Designing an antibody Fv against the sulfurtransferase TusA

The starting design is an antibody Fv modelled against two helices and a neighbouring loop of TusA from Alphaproteobacteria.

Target sequence: MKDSVENYEIILDTSGTECPIPVLKARRLTSTLKDGTIVKIIATDPLAEADFQHYCSQSNYEYLSCHKQNGKIIIRYKFKNI

Starting design: VH: QVQLQESGPGLVKPSETLSLTCTVSGFSVSKGEWHWVRQAPGKGLEWLGVIIDGVKTYYNTPFTSRLTISVDTSKNQFSLKLSSVTAADTAVYYCARLTNSYEIHWGQGTLVTVSS VL: EIVLTQSPDFQSVTPKEKVTITCRASQSVESDLHWYQQKPDQSPKLLIKHASTLQSGIPSRFSGSGSGTDFTLTINSLEAEDAATYYCQQDYNSPITFGQGTKLEIK

In silico complex, binder last:
């Protein structure tokens, strides 16, 4: 069954930081996130894509997308709090 | 309720490998952030590295060629190996857990002396 | 690497007085600056997280302020048990670094 209510999106800008910092910052968000929140990561470290794929896999979050735009890496995933 | 305890030899010879184990109770080492930090006698604190969720490791730059952090889930332990040690590696070594809400649990620390 | 410089390196203070310790970052760390207390032969203890948030179980005489590059740890009405070395630490960017420490003695 599909609901039409759109999930909230939270933006975390980690530009200018290097791994592991982007993932560590994302981990700090989880203490305040609602279940189903879409997290949009903005990163500049080229390793961020692999780090977030791994993070989502280990945390059972839904990895949604990664694309590059204007020299930045844009990652989106859905947080799950259970 | 989470408790961490470092163990390992207190004396290591130059050029050998320093090997320490942090035994964890109250939480599984397979999840979360597990850090190693050291402090040379009379000096400040130095971050060595972290293992995240039991598999992903990050090391401070001077240590990338010599440091390995790993977990043993069956014993609920995580470990540090530092190769090719010198007297400069003499320090108190701490293991620590950092939670997502930024709470930190430290081990008691263990002194490792590098000497002939 | 982000260098954290504390001031002073050492301070001798009378009980019940106000103590101020500063930490200056070589570049902005926003609010990702944390304060630790370490007594001789003990593990560090987190006092303040994210510049100004008091850690659970820490006495309210401790407070932190600042953002960007300039940070302050304040101890209002110093107590004898506060004799220790204090460190700032940043995790805004890799590598995680600590300040050189401020040793506080009670006179």
């Amino acid at each position: 069954m599909k609901d039409s209510v759109e999930n909230y999106e939270i933006i975390l800008d980690t530009s200018g930081t290097e791994c592991p910092i982007p993932v560590l910052k994302a981990r700090r968000l989880t203490s305040t996130l609602k279940d189903g929140t879409i997290v949009k990561i903005i990163a500049t470290d080229p390793l961020a894509e692999a780090d977030f794929q791994h993070y989502c896999s280990q945390s059972n979050y839904e990895y949604l997308s990664c694309h590059k735009q204007n020299g930045k890496i844009i990652i989106r995933y859905k947080f799950k709090n259970i | 309720q989470v408790q961490l305890q470092e163990s390992g030899p207190g004396l290591v010879k130059p050029s050998e490998t320093l090997s320490l184990t942090c035994t964890v109770s109250g939480f599984s080492v397979s999840k979360g952030e597990w850090h190693w930090v050291r402090q040379a006698p009379g000096k400040g604190l130095e971050w060595l590295g972290v293992i995240i969720d039991g598999v992903k490791t990050y090391y401070n730059t001077p240590f990338t060629s010599r440091l390995t952090i790993s977990v043993d889930t069956s014993k609920n332990q995580f470990s540090l190996k530092l190769s090719s040690v010198t007297a400069a590696d003499t320090a108190v070594y701490y293991c620590a857990r950092l939670t997502n809400s930024y709470e930190i649990h430290w081990g008691q620390g263990t002194l490792v002396t590098v000497s002939s | 690497e982000i260098v954290l410089t504390q001031s002073p390196d050492f301070q001798s203070v009378t009980p019940k007085e106000k103590v101020t310790i500063t930490c200056r970052a070589s570049q902005s760390v926003e609010s990702d600056l944390h304060w630790y207390q370490q007594k001789p032969d003990q593990s560090p203890k987190l006092l303040i997280k994210h510049a100004s948030t008091l850690q659970s179980g820490i006495p309210s005489r401790f407070s932190g302020s600042g953002s960007g590059t300039d940070f302050t740890l304040t101890i209002n009405s110093l107590e004898a048990e506060d004799a220790a070395t204090y460190y700032c630490q940043q995790d805004y960017n890799s590598p995680i670094t600590f300040g050189q420490g401020t040793k506080l003695e009670i006179k």

Every structure and effect described here is computed, not measured. Binder residues carry H: or L: for the heavy or light chain, target residues have no prefix, and numbering is sequential along each chain.

Acidic binder residues face a basic target helix: H:Glu33 forms salt bridges with Arg27 and Arg28, H:Asp53 with Arg27, and L:Asp32 with Lys25. On the other helix, H:Lys56 and H:Tyr58 meet Asp51, while L:Asn93 reaches the loop around Thr17. Each trial mutates the parent, meaning the best design so far.

1. H:Tyr58 to Lys and H:Thr99 to Ile send predicted affinity sharply down. In the parent, the tyrosine rests against Cys19 and Pro20 and hydrogen-bonds to Asp51, while the threonine only grazes Arg28. The variant cannot be placed reliably, so its contacts are unknown. Losing the aromatic ring is a plausible cause, though the mutations are not separated. The starting design remains the parent.

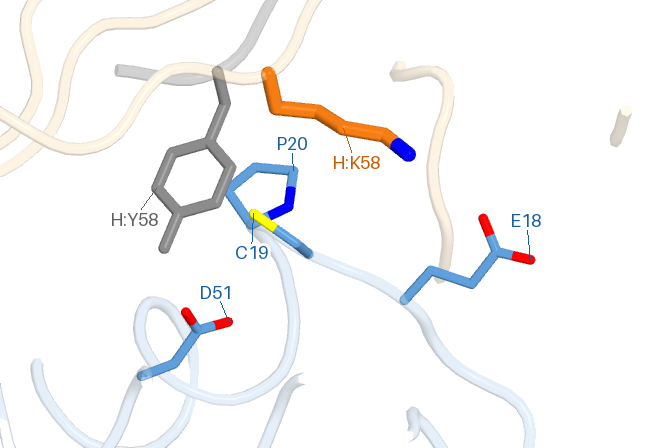
H:Tyr58 to Lys near Cys19, Pro20 and Asp51, with the old side chain gray, the new one orange and target residues blue. Throughout, dashed lines are the polar contacts of just the one model drawn; only those that persist from model to model count as bonds in the text.

2. With H:Asp53 to Ser and H:Lys56 to Met, predicted affinity rises above the parent's. These positions give up their salt bridges to Arg27 and Asp51: serine makes no lasting contact, and methionine merely brushes Val23, Asp51 and His54. Elsewhere, H:Ile52 gains packing against Leu24, and H:Asn100 a hydrogen bond to Arg27. The contacts do not clearly explain the gain. Both mutations are carried forward.

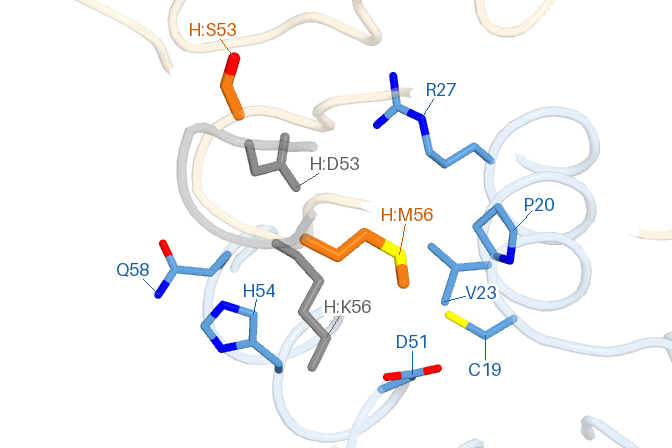
H:Lys56 to Met and H:Asp53 to Ser, with Val23, Arg27, Asp51 and His54.

3. Applied to the parent, H:Val55 to Thr and H:Leu98 to Val favor predicted binding. Threonine resembles valine in shape but has a hydroxyl, and it turns packing against His54 into a hydrogen bond while staying against Gln58. At H:98, leucine's contact with Arg28 gives way to a backbone hydrogen bond to Arg27, perhaps because a shorter side chain lets the loop settle differently. Either change could be responsible, and both are kept.

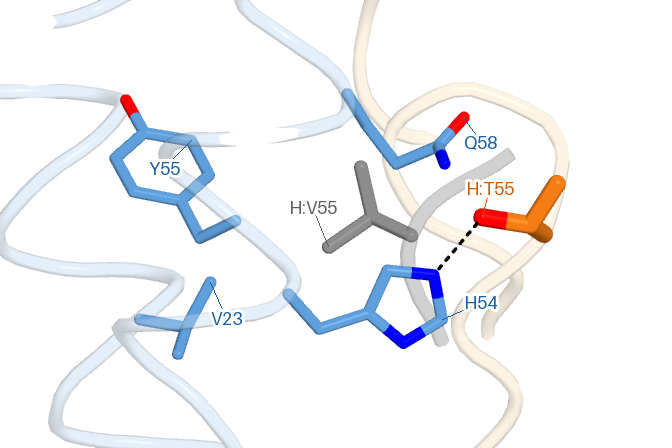
H:Val55 to Thr, with His54, Tyr55 and Gln58.

4. For H:Ser53 to Arg, H:Thr57 to Ala and H:Asn100 to Asp, the computed effect on binding is favorable. Where serine hardly reached the target, the long arginine hydrogen-bonds to Tyr55, Ser59 and Tyr61 and lies against Gln58. H:Asp100 gives up asparagine's hydrogen bond to Thr30, but forms a salt bridge with Arg27 and bonds to Ser31. H:57 has no stable contact before or after. The arginine and aspartate seem the likeliest contributors, and all three mutations enter the parent.

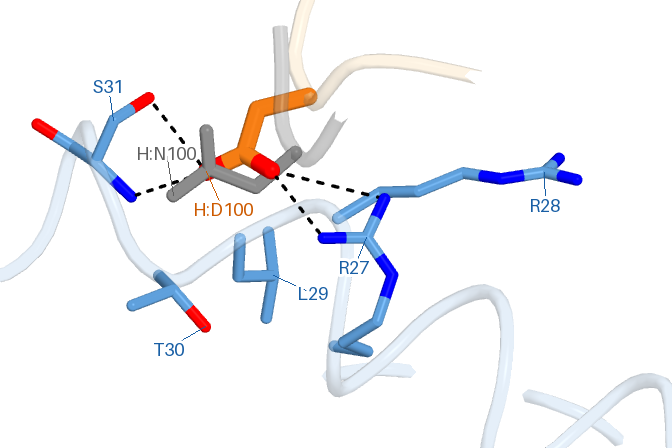
H:Asn100 to Asp, with Arg27, Arg28, Thr30 and Ser31.

5. Predicted affinity for the variant with L:Asp91 to Leu and L:Asn93 to Met goes down. The aspartate paired with Arg28, and the asparagine hydrogen-bonded to the backbone of Gly16 and Glu18. Their hydrophobic replacements can do neither and only skim the surface around Ile21, apparently too little to compensate. The parent stays.

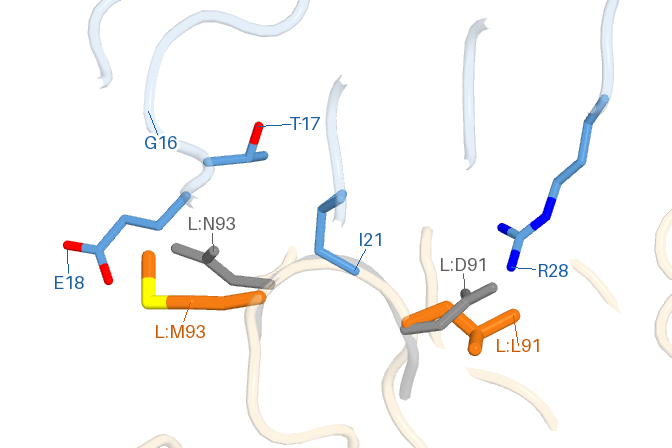
L:Asn93 to Met and L:Asp91 to Leu, with Gly16, Glu18, Ile21 and Arg28.

6. With H:Ile52 to Val and H:Asp100 to Asn, modelled affinity sinks below the parent's. Valine, one carbon smaller, loses isoleucine's close fit against Val23, Arg27 and Tyr55. Neutral asparagine hydrogen-bonds to Arg27 and Thr30 but cannot keep the salt bridge. H:Arg53 also loses its bonds to Tyr55 and Tyr61. Reduced packing and lost charge may both matter, and neither mutation is kept.

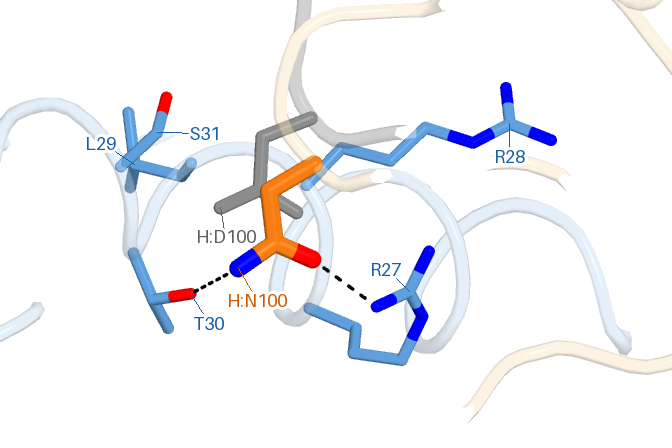
H:Asp100 to Asn, with Arg27, Thr30 and Ser31.

7. H:Met56 to His and H:Tyr58 to Leu strongly disfavor predicted binding. Methionine lay against His54, Tyr55 and Gln58, whereas histidine makes only glancing contact with Pro20 and Asp51. Leucine sits against Pro20 and Ile21 but lacks tyrosine's hydroxyl for Asp51. H:Ile52 and H:Arg53 also lose interactions with Tyr55, suggesting that CDR-H2 as a whole fits this helix less well. The parent is unchanged.

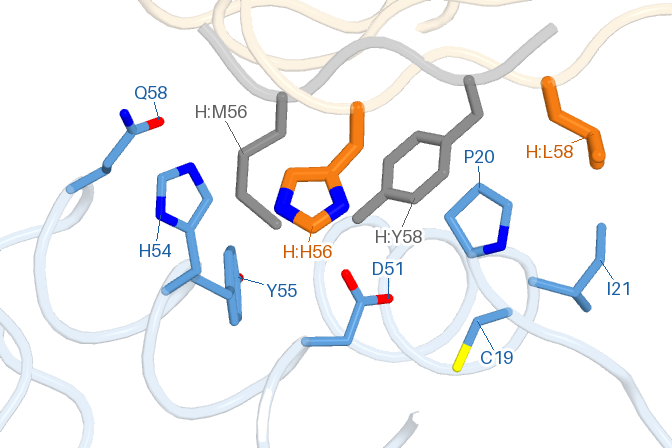
H:Tyr58 to Leu and H:Met56 to His, with Pro20, Asp51, His54 and Tyr55.

8. For H:Glu33 to Gln and L:Tyr92 to Arg, the predicted effect on binding is strongly unfavorable. No dependable model of the complex emerges. Glutamine keeps roughly the shape of glutamate but removes the charge that paired with Arg27 and Arg28. Arginine replaces a tyrosine that scarcely met Ser15, Thr17 and Ile21. Both make the binder more positive near a basic surface, a possible explanation, and both are discarded.

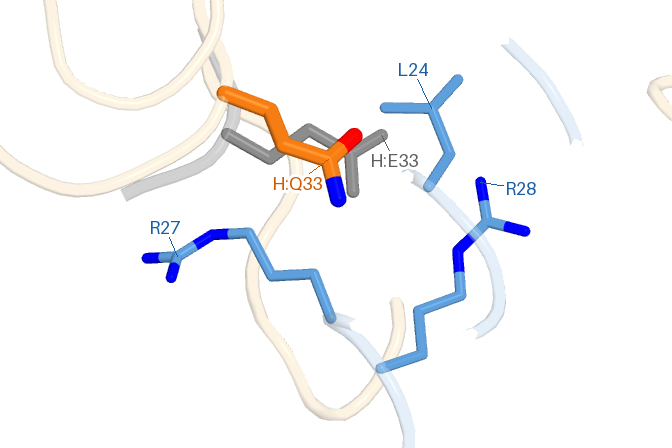
H:Glu33 to Gln, with Leu24, Arg27 and Arg28.

9. With H:Lys31 to Glu, H:Arg53 to Asp and H:Val98 to Leu, predicted affinity goes far down. H:31 only grazes Arg27 in either form. H:Asp53 trades arginine's hydrogen bonds to Tyr55, Ser59 and Tyr61 for a salt bridge with Arg27. Meanwhile H:Glu33 loses its own bridge to Arg27, and H:98 its backbone bond, so the new ion pair appears to come at a high price. The parent stands.

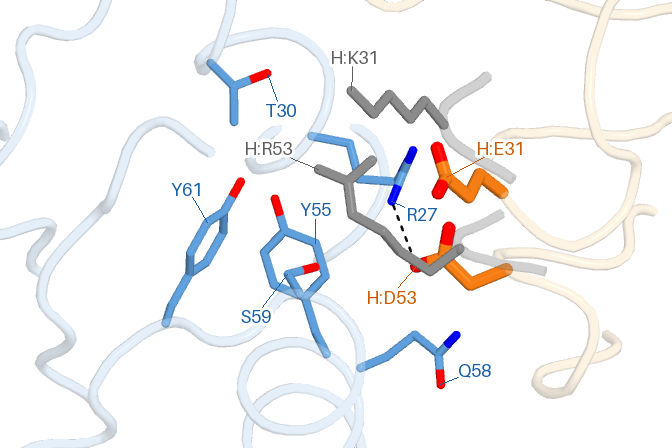
H:Arg53 to Asp and H:Lys31 to Glu, with Arg27, Tyr55, Ser59 and Tyr61.

10. With just H:Arg53 to Asp and H:Val98 to Leu, computed affinity sinks far below the parent's. The H:31 mutation is therefore not needed for a large loss. Leucine now rests against Arg28, but the arginine's hydrogen bonds are again gone, and Arg27 again pairs with H:Asp53 and no longer with H:Glu33. Both mutations restore starting residues, and neither is retained.

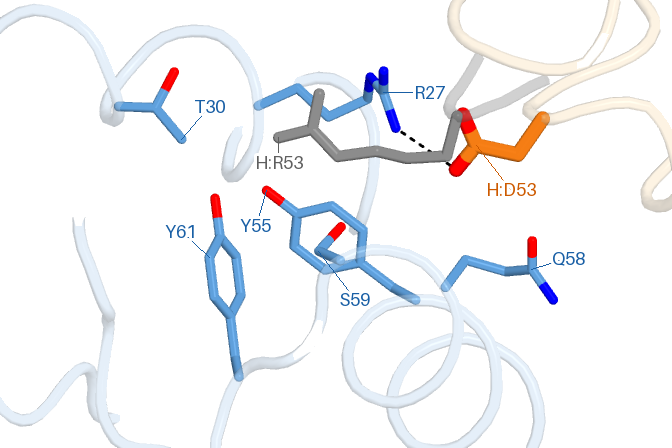
H:Arg53 to Asp, with Arg27, Tyr55, Gln58, Ser59 and Tyr61.

11. Applied together, H:Arg53 to Asp, H:Met56 to Lys and H:Tyr58 to His strongly disfavor modelled binding. Lysine finds no steady partner, and histidine stays against Cys19 and Pro20 without bonding to Asp51. Arg27 switches from H:Glu33 to H:Asp53 even with H:Val98 present. The acids may compete in this setting, although they shared Arg27 in the starting design. The parent is kept.

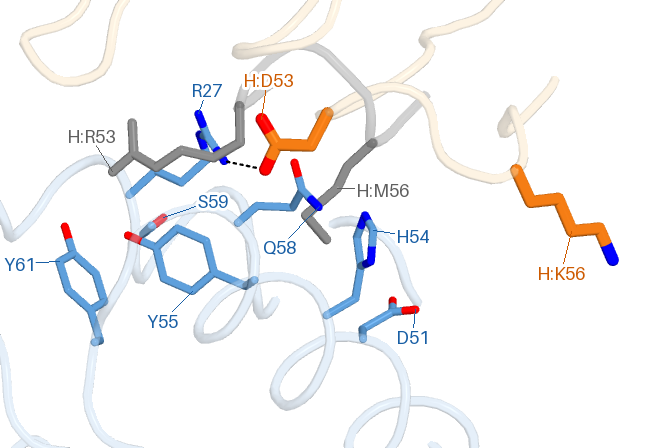
H:Arg53 to Asp and H:Met56 to Lys, with Arg27, Asp51, His54 and Tyr55.

12. For H:Thr99 to Arg, L:Asn93 to Thr and L:Ser94 to Arg, the expected effect on binding is unfavorable. H:99 remains marginal to the interface. L:Arg94 preserves serine's bond to the Cys19 backbone and adds packing against Cys19 and Pro20. The shorter L:Thr93, however, loses the bonds to the backbone of Gly16 and Glu18. That loss or the added positive charge may outweigh the packing. None is carried forward.

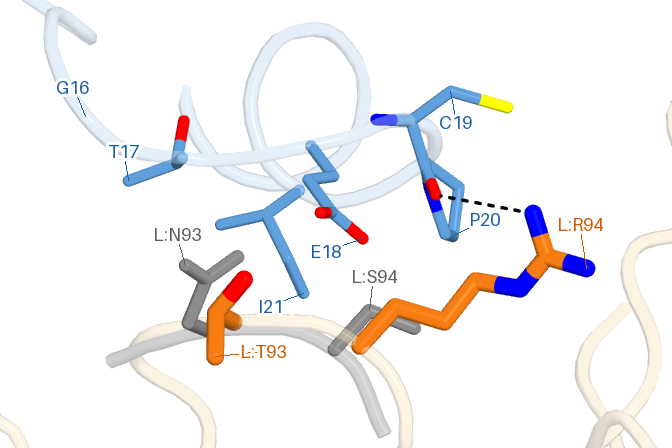
L:Ser94 to Arg and L:Asn93 to Thr, with Gly16, Glu18, Cys19 and Pro20.

13. Predicted affinity for the variant with H:Thr55 to Gly, H:Met56 to Lys and H:Asp100 to Asn goes down. Glycine loses threonine's hydrogen bond to Gln58, and asparagine loses the salt bridge to Arg27. Lysine pairs with Asp51 this time, but gives up methionine's packing along the helix. That ion pair seems unable to offset the combined losses, and the parent stays.

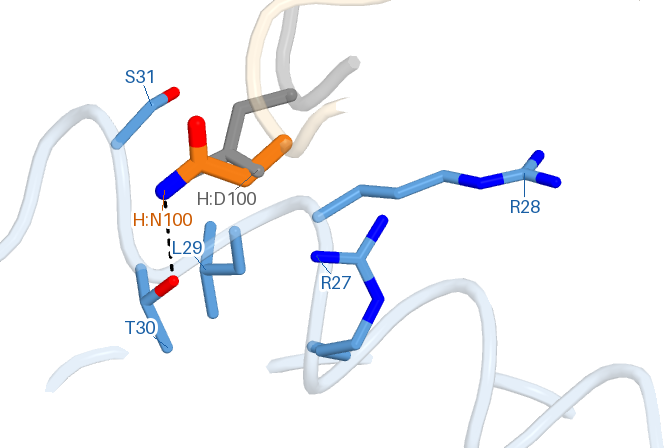
H:Asp100 to Asn, with Arg27, Arg28, Thr30 and Ser31.

14. With H:Asp100 to Tyr and L:Asp91 to Glu, affinity is predicted to fall below the parent's. The longer glutamate preserves the salt bridge with Arg28. Tyrosine still lies against Arg28 and Ser31, but lacks aspartate's bridge to Arg27 and hydrogen bonds to Ser31. This points toward H:100, although a cost from the glutamate cannot be excluded. Both are set aside.

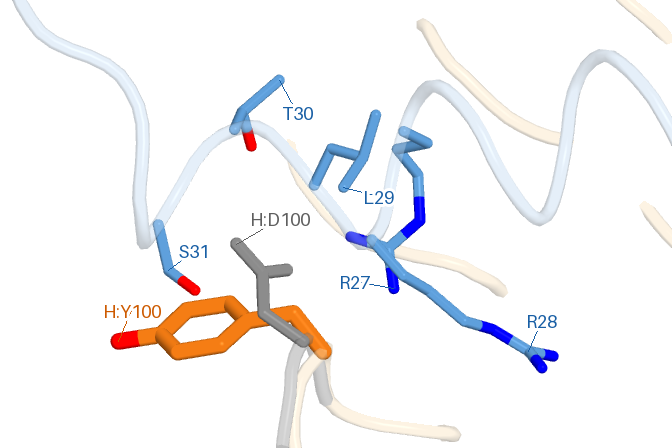
H:Asp100 to Tyr, with Arg27, Arg28 and Ser31.

15. Applied to the parent, H:Asp100 to Ser and L:Asn93 to Gln disfavor predicted binding. Small serine loses the same polar interactions as bulky tyrosine, suggesting that the carboxylate matters more than size. Glutamine, longer than asparagine, bonds to the backbone of Gly16 but not Glu18, and neighbouring L:Ser94 loses its bond to Cys19. Neither mutation is adopted.

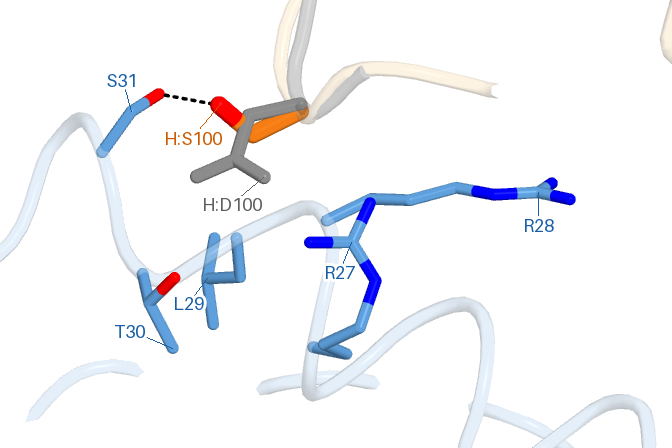
H:Asp100 to Ser, with Arg27, Arg28 and Ser31.

The best design overall comes from trial 4 and is predicted to bind far better than the start. It carries H:Asp53 to Arg, H:Val55 to Thr, H:Lys56 to Met, H:Thr57 to Ala, H:Leu98 to Val and H:Asn100 to Asp.

Final design: VH: QVQLQESGPGLVKPSETLSLTCTVSGFSVSKGEWHWVRQAPGKGLEWLGVIIRGTMAYYNTPFTSRLTISVDTSKNQFSLKLSSVTAADTAVYYCARVTDSYEIHWGQGTLVTVSS VL: EIVLTQSPDFQSVTPKEKVTITCRASQSVESDLHWYQQKPDQSPKLLIKHASTLQSGIPSRFSGSGSGTDFTLTINSLEAEDAATYYCQQDYNSPITFGQGTKLEIK

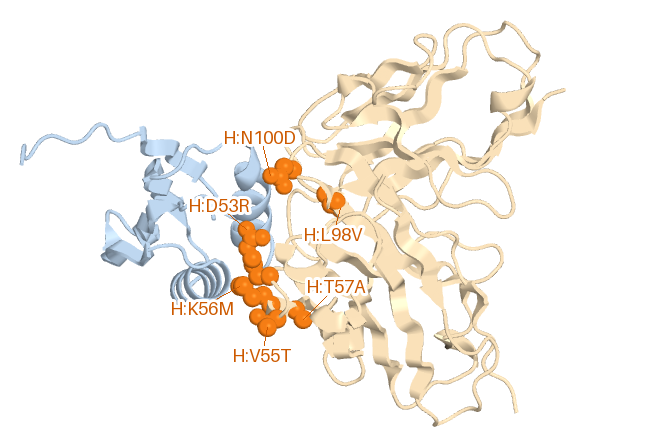
The final complex, with the target pale blue, the binder pale orange and side chains that differ from the start as orange spheres.

Because mutations always come in groups, the preference at each position is an inference. Against the basic helix, the predictions favor carboxylates at H:33, H:100 and L:91 for Arg27 and Arg28, with a compact valine at H:98. L:Asp32, never varied, pairs with Lys25.

Along the other helix, they favor reach and packing: arginine at H:53 for Tyr55, Ser59 and nearby Tyr61, hydrophobic isoleucine and methionine at H:52 and H:56, and a small polar threonine at H:55. At the target loop, they favor tyrosine at H:58, spanning Pro20 and Asp51, and asparagine at L:93 to bond with the exposed backbone.

The predictions argue against neutralizing the acids facing Arg27 and Arg28, replacing H:Tyr58 or L:Asn93, and trading the packing and hydrogen bonds at H:53 or H:56 for a salt bridge.